The target is the regulatory protein RecX from Teredinibacter.

Target sequence: MNDSSLFSSDVDLSRKIYNAALALLGRREYSQKELHTKLTTKFGSHDQFLSADVEAALQRLESEGYLSDTRYAEAWVRSRMNRGFGRERLRMELAEKGVDEAIAEEALDGKVEEWPEVIETVWRKKFKQNPQGYAEKAKHMKFLRYRGFGFSEIEALFERLNREI

Starting binder: MDFDEFFASLSPAIREVLLVAMEDKGLSPDSFDLADFRDSPDFDELRIAIRFELGDEEARRFRDTVLRFASR

The predicted pose of the binder on its target:
């Protein structure tokens, strides 16, 4: 229980975990869950590994301002929108990253005026002309759904394209 | 690894999502390396797309199939 080996190991390994986490955060934003998984994978085979050491390191980094799910979500949304992914998919991606629903929705809503332009840009890059008939609409729908746009967003796009004829 | 064998092991619905993703990314069966795919961001992206389109169970099946075939 109060083995000096365990006590000494906790101090040394927890410092290494913190430093590794800090180095990772110096390169890009991480979510709490993503960083937890990455540190657990890196250090989990050590004889003296405790998951509590990872959790303590993350709590410290958060309190110091180096780790923020809010900043992560904002960066994720910006990056994925620029790559042409829709809000419905981004909501699911952020949930997969362990980002709290309120934080994710705030990040998505921060782009509310841009979403109609995103779907139109993605569509114009992929397709050369408006869909003719139901079969072509289905093909366009399938692609835009894959990119994570909602059905109502896609229908609104098709209505706008029809008015441009 | 034989892409056709991997592809045939997938449900029709998963195959449709995979074909859309490959077309979008400009990938062909001849250049598709399952181990590289497993280790790339594209694996997570496609798994999430399948979850979005088809639900949790199909996404799990896709992941398990990729992991199984990539280890062969």
């Amino acid at each position: 229980m109060n083995d000096s080996s365990l006590f000494s190991s906790d101090v040394d390994l927890s410092r290494k975990i913190y430093n590794a986490a800090l180095a990772l955060l110096g390169r890009r934003e991480y979510s709490q869950k993503e960083l937890h998984t990455k540190l657990t994978t890196k250090f989990g085979s050590h004889d003296q590994f405790l998951s509590a050491d990872v959790e303590a390191a993350l709590q410290r980094l958060e309190s110091e301002g180096y780790l923020s799910d809010t900043r992560y979500a904002e960066a994720w949304v910006r990056s994925r929108m620029n790559r042409g992914f829709g809000r419905e998919r981004l909501r699911m991606e952020l949930a997969e990253k362990g980002v709290d629903e309120a934080i994710a929705e705030e990040a998505l809503d921060g782009k509310v005026e841009e979403w109609p332009e995103v779907i139109e840009t993605v569509w114009r890059k992929k397709f050369k002309q408006n869909p003719q008939g139901y079969a072509e609409k289905a093909k366009h729908m399938k692609f835009l759904r894959y990119r994570g746009f909602g059905f109502s967003e896609i229908e609104a796009l098709f209505e706008r394209l029809n008015r441009e004829i | 690894m034989d892409f056709d064998e991997f592809f045939a092991s997938l449900s029709p619905a998963i195959r449709e999502v995979l074909l859309v993703a490959m077309e979008d990314k400009g990938l062909s069966p001849d250049s598709f390396d399952l181990a590289d795919f497993r280790d790339s961001p594209d694996f997570d992206e496609l798994r999430i797309a399948i979850r979005f389109e088809l639900g949790d169970e199909e996404a799990r099946r896709f992941r398990d199939t990729v992991l199984r075939f990539a280890s062969r």

All structures and binding outcomes here are a computer model's predictions, not measurements.

## Round 1: Positions 45 and 47

The starting binder, our first parent, receives E to A at position 45 and R to G at position 47, both in helix 4. Its E45 forms salt bridges with target R80 and R83 and a backbone hydrogen bond to R89, while its R47 pairs with target E96.

Predicted affinity decreases sharply, and the model cannot place the binder with confidence. Lost charge pairs are a plausible cause, and glycine may also loosen the helix.

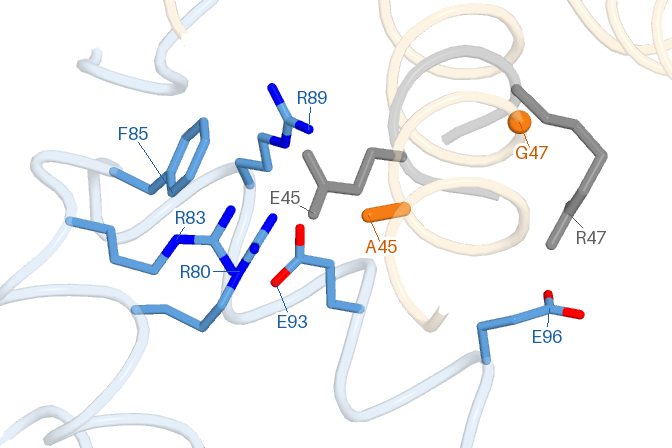
E to A at position 45 and R to G at position 47 (old side chains gray, new orange), with target R80, R83, R89 and E96 in blue. Here and below, any dashes link polar atoms that lie close in one sampled model; the text goes by what most predictions agree on, which may be fewer bonds.

## Round 2: Positions 45 and 51

E to A at position 45 now accompanies R to L at position 51. Binder E45 faces the target's arginines, and binder R51 rests on target M92 while pairing with E96.

The calculation strongly disfavors the pair, again finding no reliable pose. Suspicion falls on the shared alanine, although neither round isolates it.

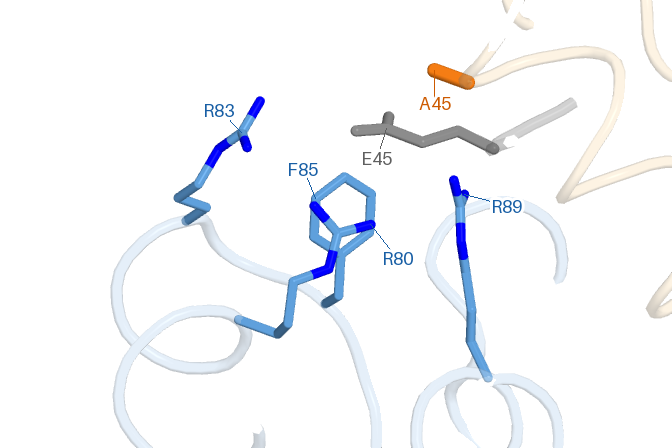
E to A at position 45, near target R80, R83, F85 and R89.

## Round 3: Position 13

The mutation is A to G at position 13, a helix 2 site with no lasting target contact.

Predicted affinity is essentially unchanged, so the parent stays. Glycine does not engage the target either. A salt bridge appears between binder E53 and target R145, without evident benefit.

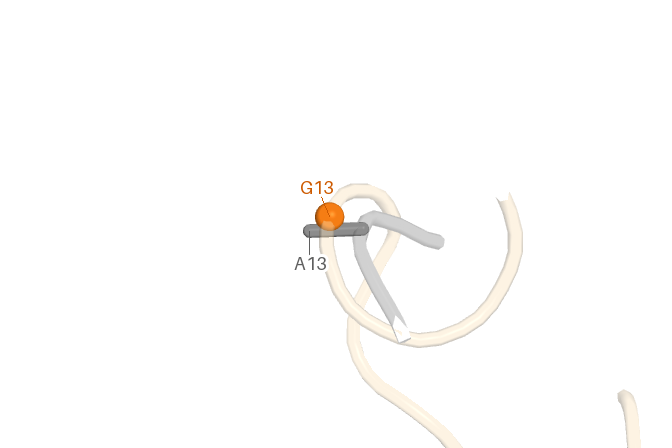
A to G at position 13, with no target residue near enough to draw.

## Round 4: Position 53

Next comes E to F at position 53. The glutamate lies against target R145 and hydrogen-bonds to the backbone of Y146.

This variant is a poorer predicted binder. Phenylalanine touches the same target residues, but its ring cannot make that hydrogen bond, and packing apparently does not compensate.

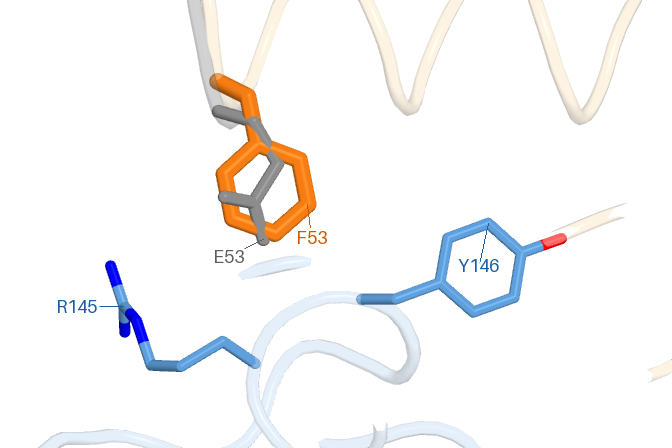
E to F at position 53, beside target R145 and Y146.

## Round 5: Positions 16 and 23

This round combines E to R at position 16 with E to D at position 23. Binder E16 pairs with target K142, whereas binder E23 only grazes target K126.

Together they are expected to reduce affinity. The aspartate gains a salt bridge to K126, but the arginine finds no steady partner. Reversing the charge opposite K142 may outweigh that gain.

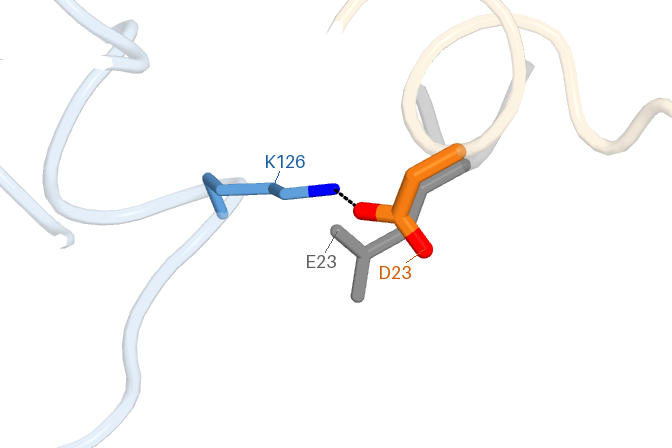
E to D at position 23, with target K126.

## Round 6: Positions 21 and 45

The mutations are A to D at position 21 and E to D at position 45. The alanine sits against target Y146, and the glutamate engages target R80, R83 and R89.

Predicted affinity decreases. Binder D21 hydrogen-bonds to Y146, but binder D24 stops packing on that ring, and binder I48 leaves target E96. Binder D45 keeps only the backbone bond to R89. Either mutation could be responsible.

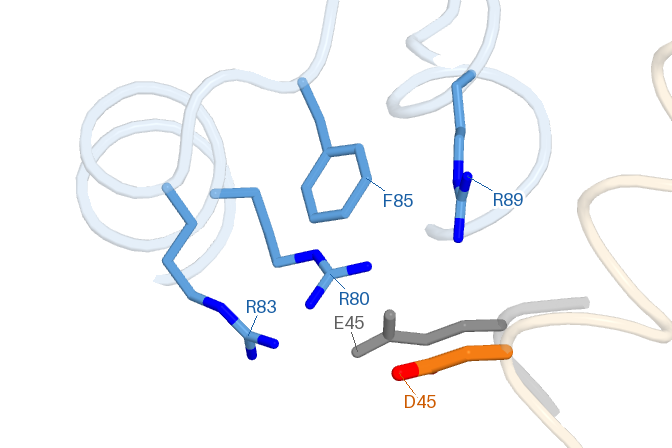
E to D at position 45, among target R80, R83, F85 and R89.

## Round 7: Positions 45 and 47 again

E to W at position 45 comes with R to H at position 47. The original side chains pair with the target's arginines and E96, respectively.

The combination is disfavored by the calculation, and its binding geometry is uncertain. Aromatic rings probably substitute poorly for these complementary charges.

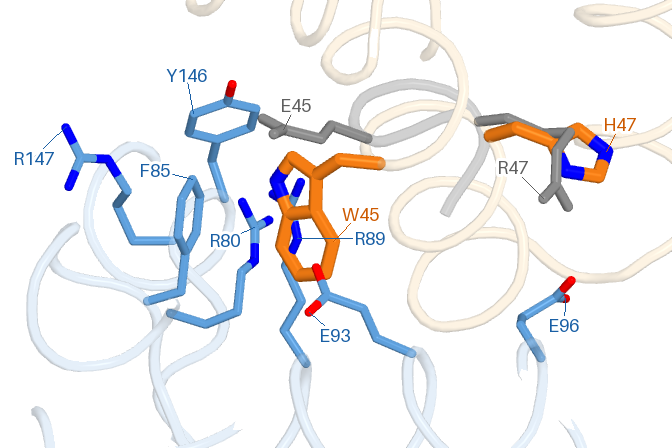
E to W at position 45 and R to H at position 47, laid onto the parent's pose near target R80, F85, R89 and E96.

## Round 8: Position 52

Consider F to L at position 52, where the ring contacts target E88, M92, R145 and G148.

Predicted affinity increases, and this variant becomes the parent. Leucine settles against target E88, R89 and M92, while binder E53 forms a salt bridge with R145. That bridge brings no evident benefit in round 3, so the fit of the smaller, branched side chain is the likelier explanation.

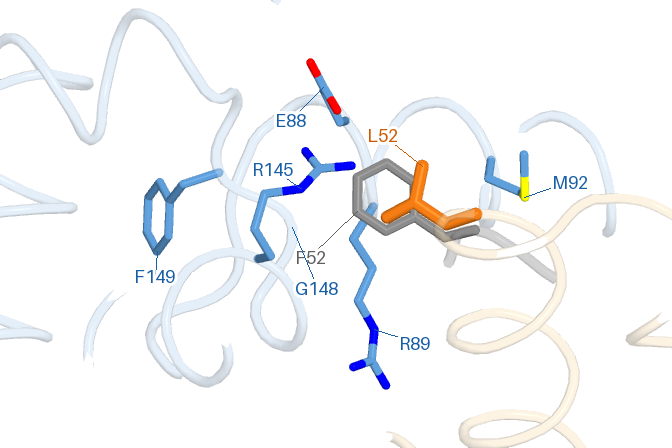
F to L at position 52, with target E88, R89, M92, R145 and G148.

## Round 9: Position 24

The new parent receives D to T at position 24. The aspartate leans on target F143 and Y146 and pairs with R147.

The result is a much poorer predicted binder. Threonine preserves the aromatic contacts but loses the salt bridge, and binder E45 also loses the parent's bridge to target R89. The negative charge at position 24 therefore seems especially important.

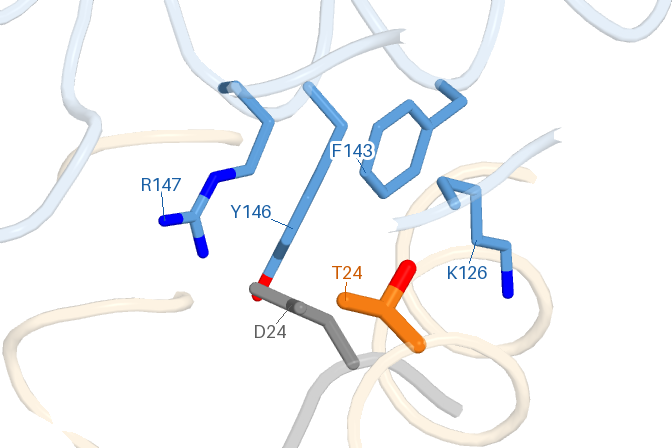
D to T at position 24, near target F143, Y146 and R147.

## Round 10: Position 23

Here the mutation is E to K at position 23. In the current parent, this glutamate forms a salt bridge with target K126.

The change is expected to reduce affinity. The new lysine only brushes K126, and bringing a positive charge toward another lysine is probably unfavorable.

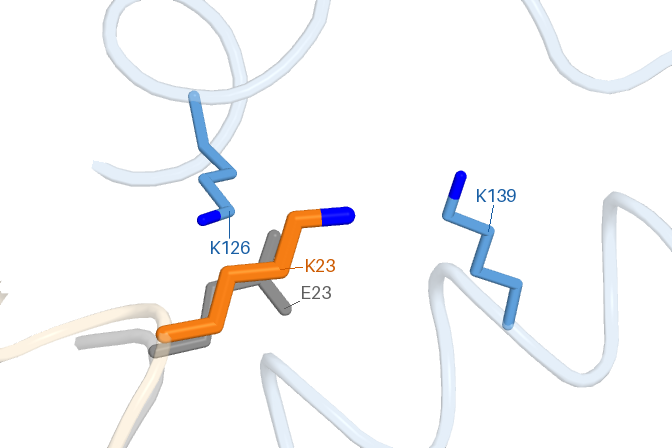
E to K at position 23, with target K126 and K139.

## Round 11: Position 45

E to Q at position 45 replaces a side chain that now bridges to target R80 and R89.

The calculation disfavors it. Glutamine makes only glancing contact with target R80, F85 and R89. Because it has nearly the shape of glutamate but is neutral, the comparison points to charge as what this site needs.

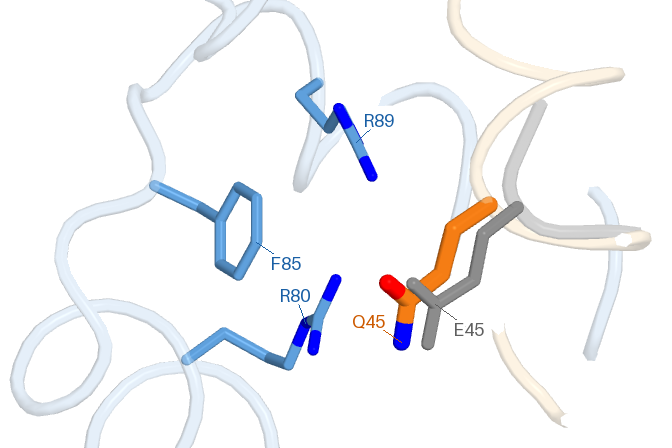
E to Q at position 45, beside target R80, F85 and R89.

## Round 12: Position 20

Next is V to I at position 20, where valine rests against target F143 and Y146.

This is a better predicted binder and becomes the parent. Isoleucine keeps those contacts and reaches target K142, against which binder E16 now also packs. The extra carbon plausibly fills the space beside the aromatic rings more completely.

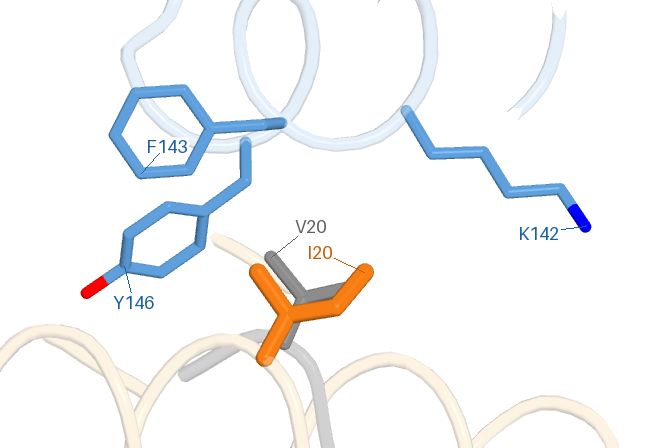
V to I at position 20, with target K142, F143 and Y146.

## Round 13: Position 20 again

I to P at position 20 replaces the helix 2 residue that contacts target K142, F143 and Y146.

Predicted affinity decreases steeply, and no dependable pose emerges. Proline lacks the backbone amide hydrogen that helices rely on, so it probably distorts this binding helix.

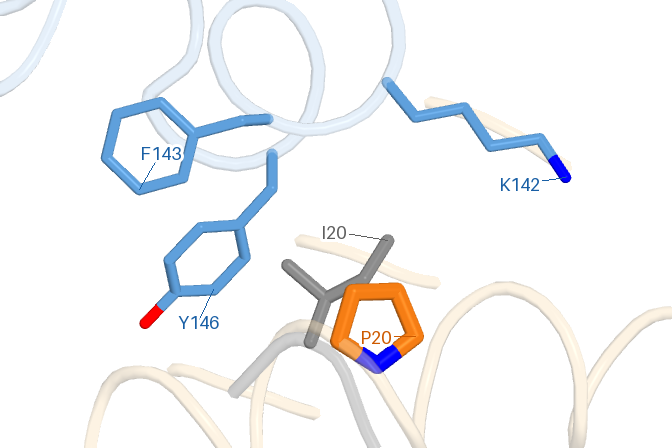
I to P at position 20, near target K142, F143 and Y146.

## Round 14: Position 51

The mutation is R to K at position 51, where arginine lies along target M92 and pairs with E96.

The calculation has no clear preference, and the parent is retained. Lysine reproduces both interactions, though binder I48 loses contact with E96. A long side chain with a positive tip appears sufficient.

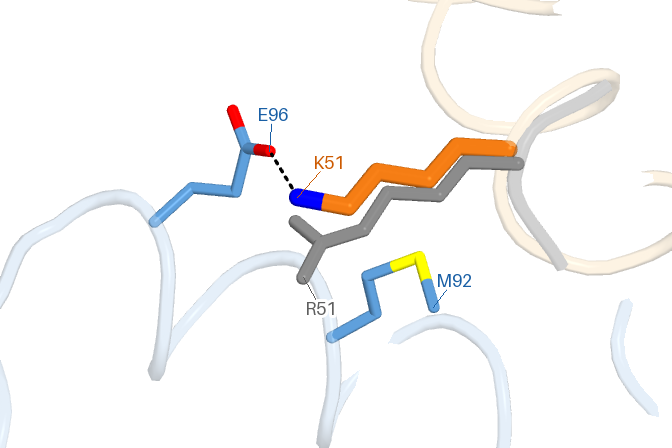
R to K at position 51, with target M92 and E96.

## Round 15: Positions 45 and 46

E to D at position 45 is paired with L to V at position 46. Binder E45 bridges to target R80 and R89, with a backbone hydrogen bond to the latter. Binder L46 has no persistent target contact.

The pair is expected to enhance affinity, and both mutations are carried forward. Aspartate keeps the glutamate's interactions, and valine remains out of steady contact. The contacts do not explain the gain: the aspartate even approaches the like-charged target E93, and binder I20 loses target K142. The same aspartate belongs to a disfavored pair in round 6, so it cannot be credited alone.

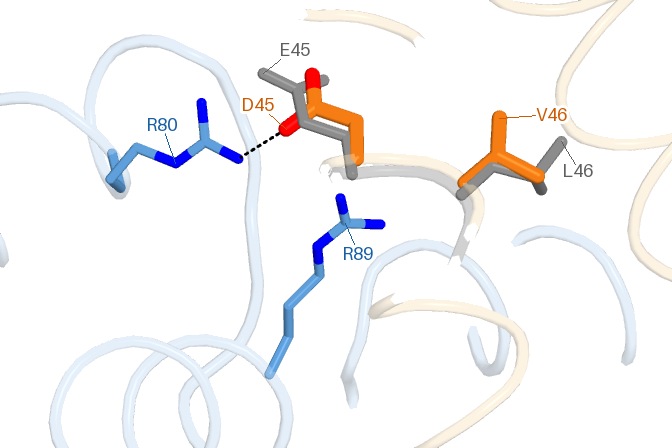
E to D at position 45 and L to V at position 46, with target R80 and R89.

## Round 16: Position 52 again

Now take L to W at position 52. The leucine nestles against target E88, R89 and M92.

Tryptophan is disfavored by the calculation. It contacts target E88, R145 and G148 and hydrogen-bonds to the R145 backbone, but leaves R89 and M92. Binder E53 exchanges its salt bridge for packing on R145 and a bond to the target's Y146 backbone. This resembles the earlier phenylalanine arrangement, suggesting that bulky rings fit less well than leucine.

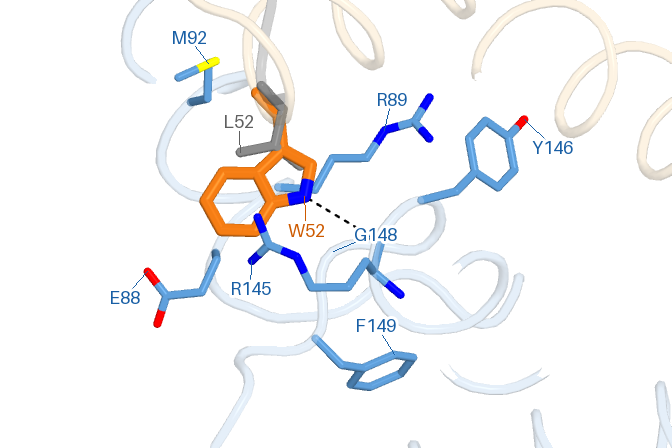
L to W at position 52, among target E88, R89, M92, R145 and G148.

## Round 17: Positions 20 and 47

I to L at position 20 accompanies R to K at position 47. The isoleucine touches target F143 and Y146, and the arginine pairs with target E96.

The variant is a poorer predicted binder. Leucine retains only Y146, lysine has no stable contact, and binder E53 loses its bridge to target R145. Altered branching, shorter reach or both may be responsible.

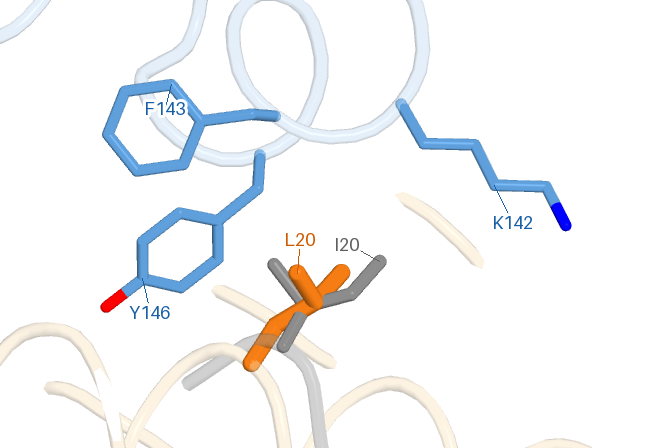
I to L at position 20, with target K142, F143 and Y146.

## Round 18: Position 23 again

E to A at position 23 replaces the glutamate paired with target K126.

Predicted affinity holds roughly level, and the parent stays. Alanine makes no steady contact, so this salt bridge seems dispensable. The penalty in round 10 therefore more likely reflects the added positive charge.

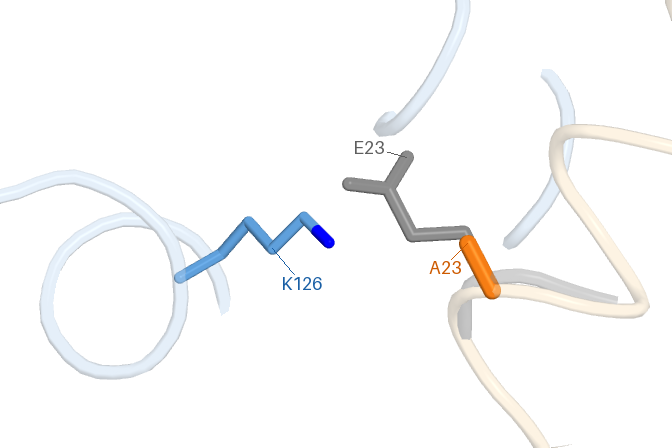
E to A at position 23, beside target K126.

## What the target wants

The best design comes from round 15 and is a far better predicted binder than the start, with a confidently modelled interface. It carries V to I at position 20, E to D at position 45, L to V at position 46 and F to L at position 52.

Final binder: MDFDEFFASLSPAIREVLLIAMEDKGLSPDSFDLADFRDSPDFDDVRIAIRLELGDEEARRFRDTVLRFASR

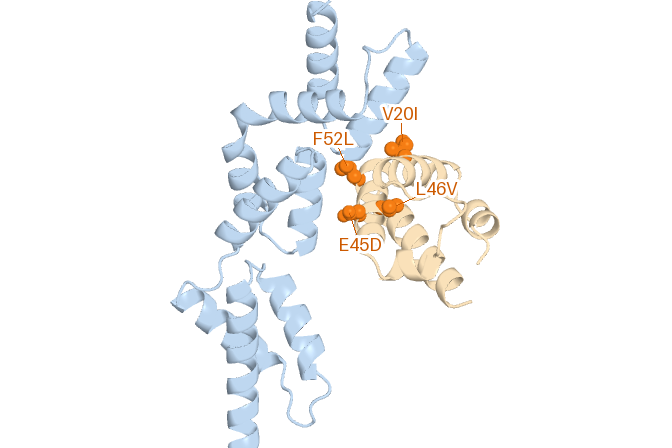
The final complex, with the target pale blue, the binder pale orange and side chains that differ from the start as orange spheres.

On binder helix 2, the predictions favor isoleucine at position 20 against target F143 and Y146, and aspartate at position 24 opposite target R147. Binder E16 pairs with target K142 and binder A21 rests on Y146, though neither is tested alone. Position 23 accepts glutamate or alanine.

On helix 4, they favor an acid at position 45 facing target R80 and R89, leucine at position 52 against target E88, R89 and M92, and glutamate at position 53 beside target R145. Binder I48 and A49 add nonpolar packing. Positive side chains at positions 47 and 51 meet target E96, with arginine or lysine serving at 51.

The predictions argue against neutralizing the acids at positions 24 and 45, placing lysine at 23, putting bulky rings at 52 or 53, and introducing proline at 20.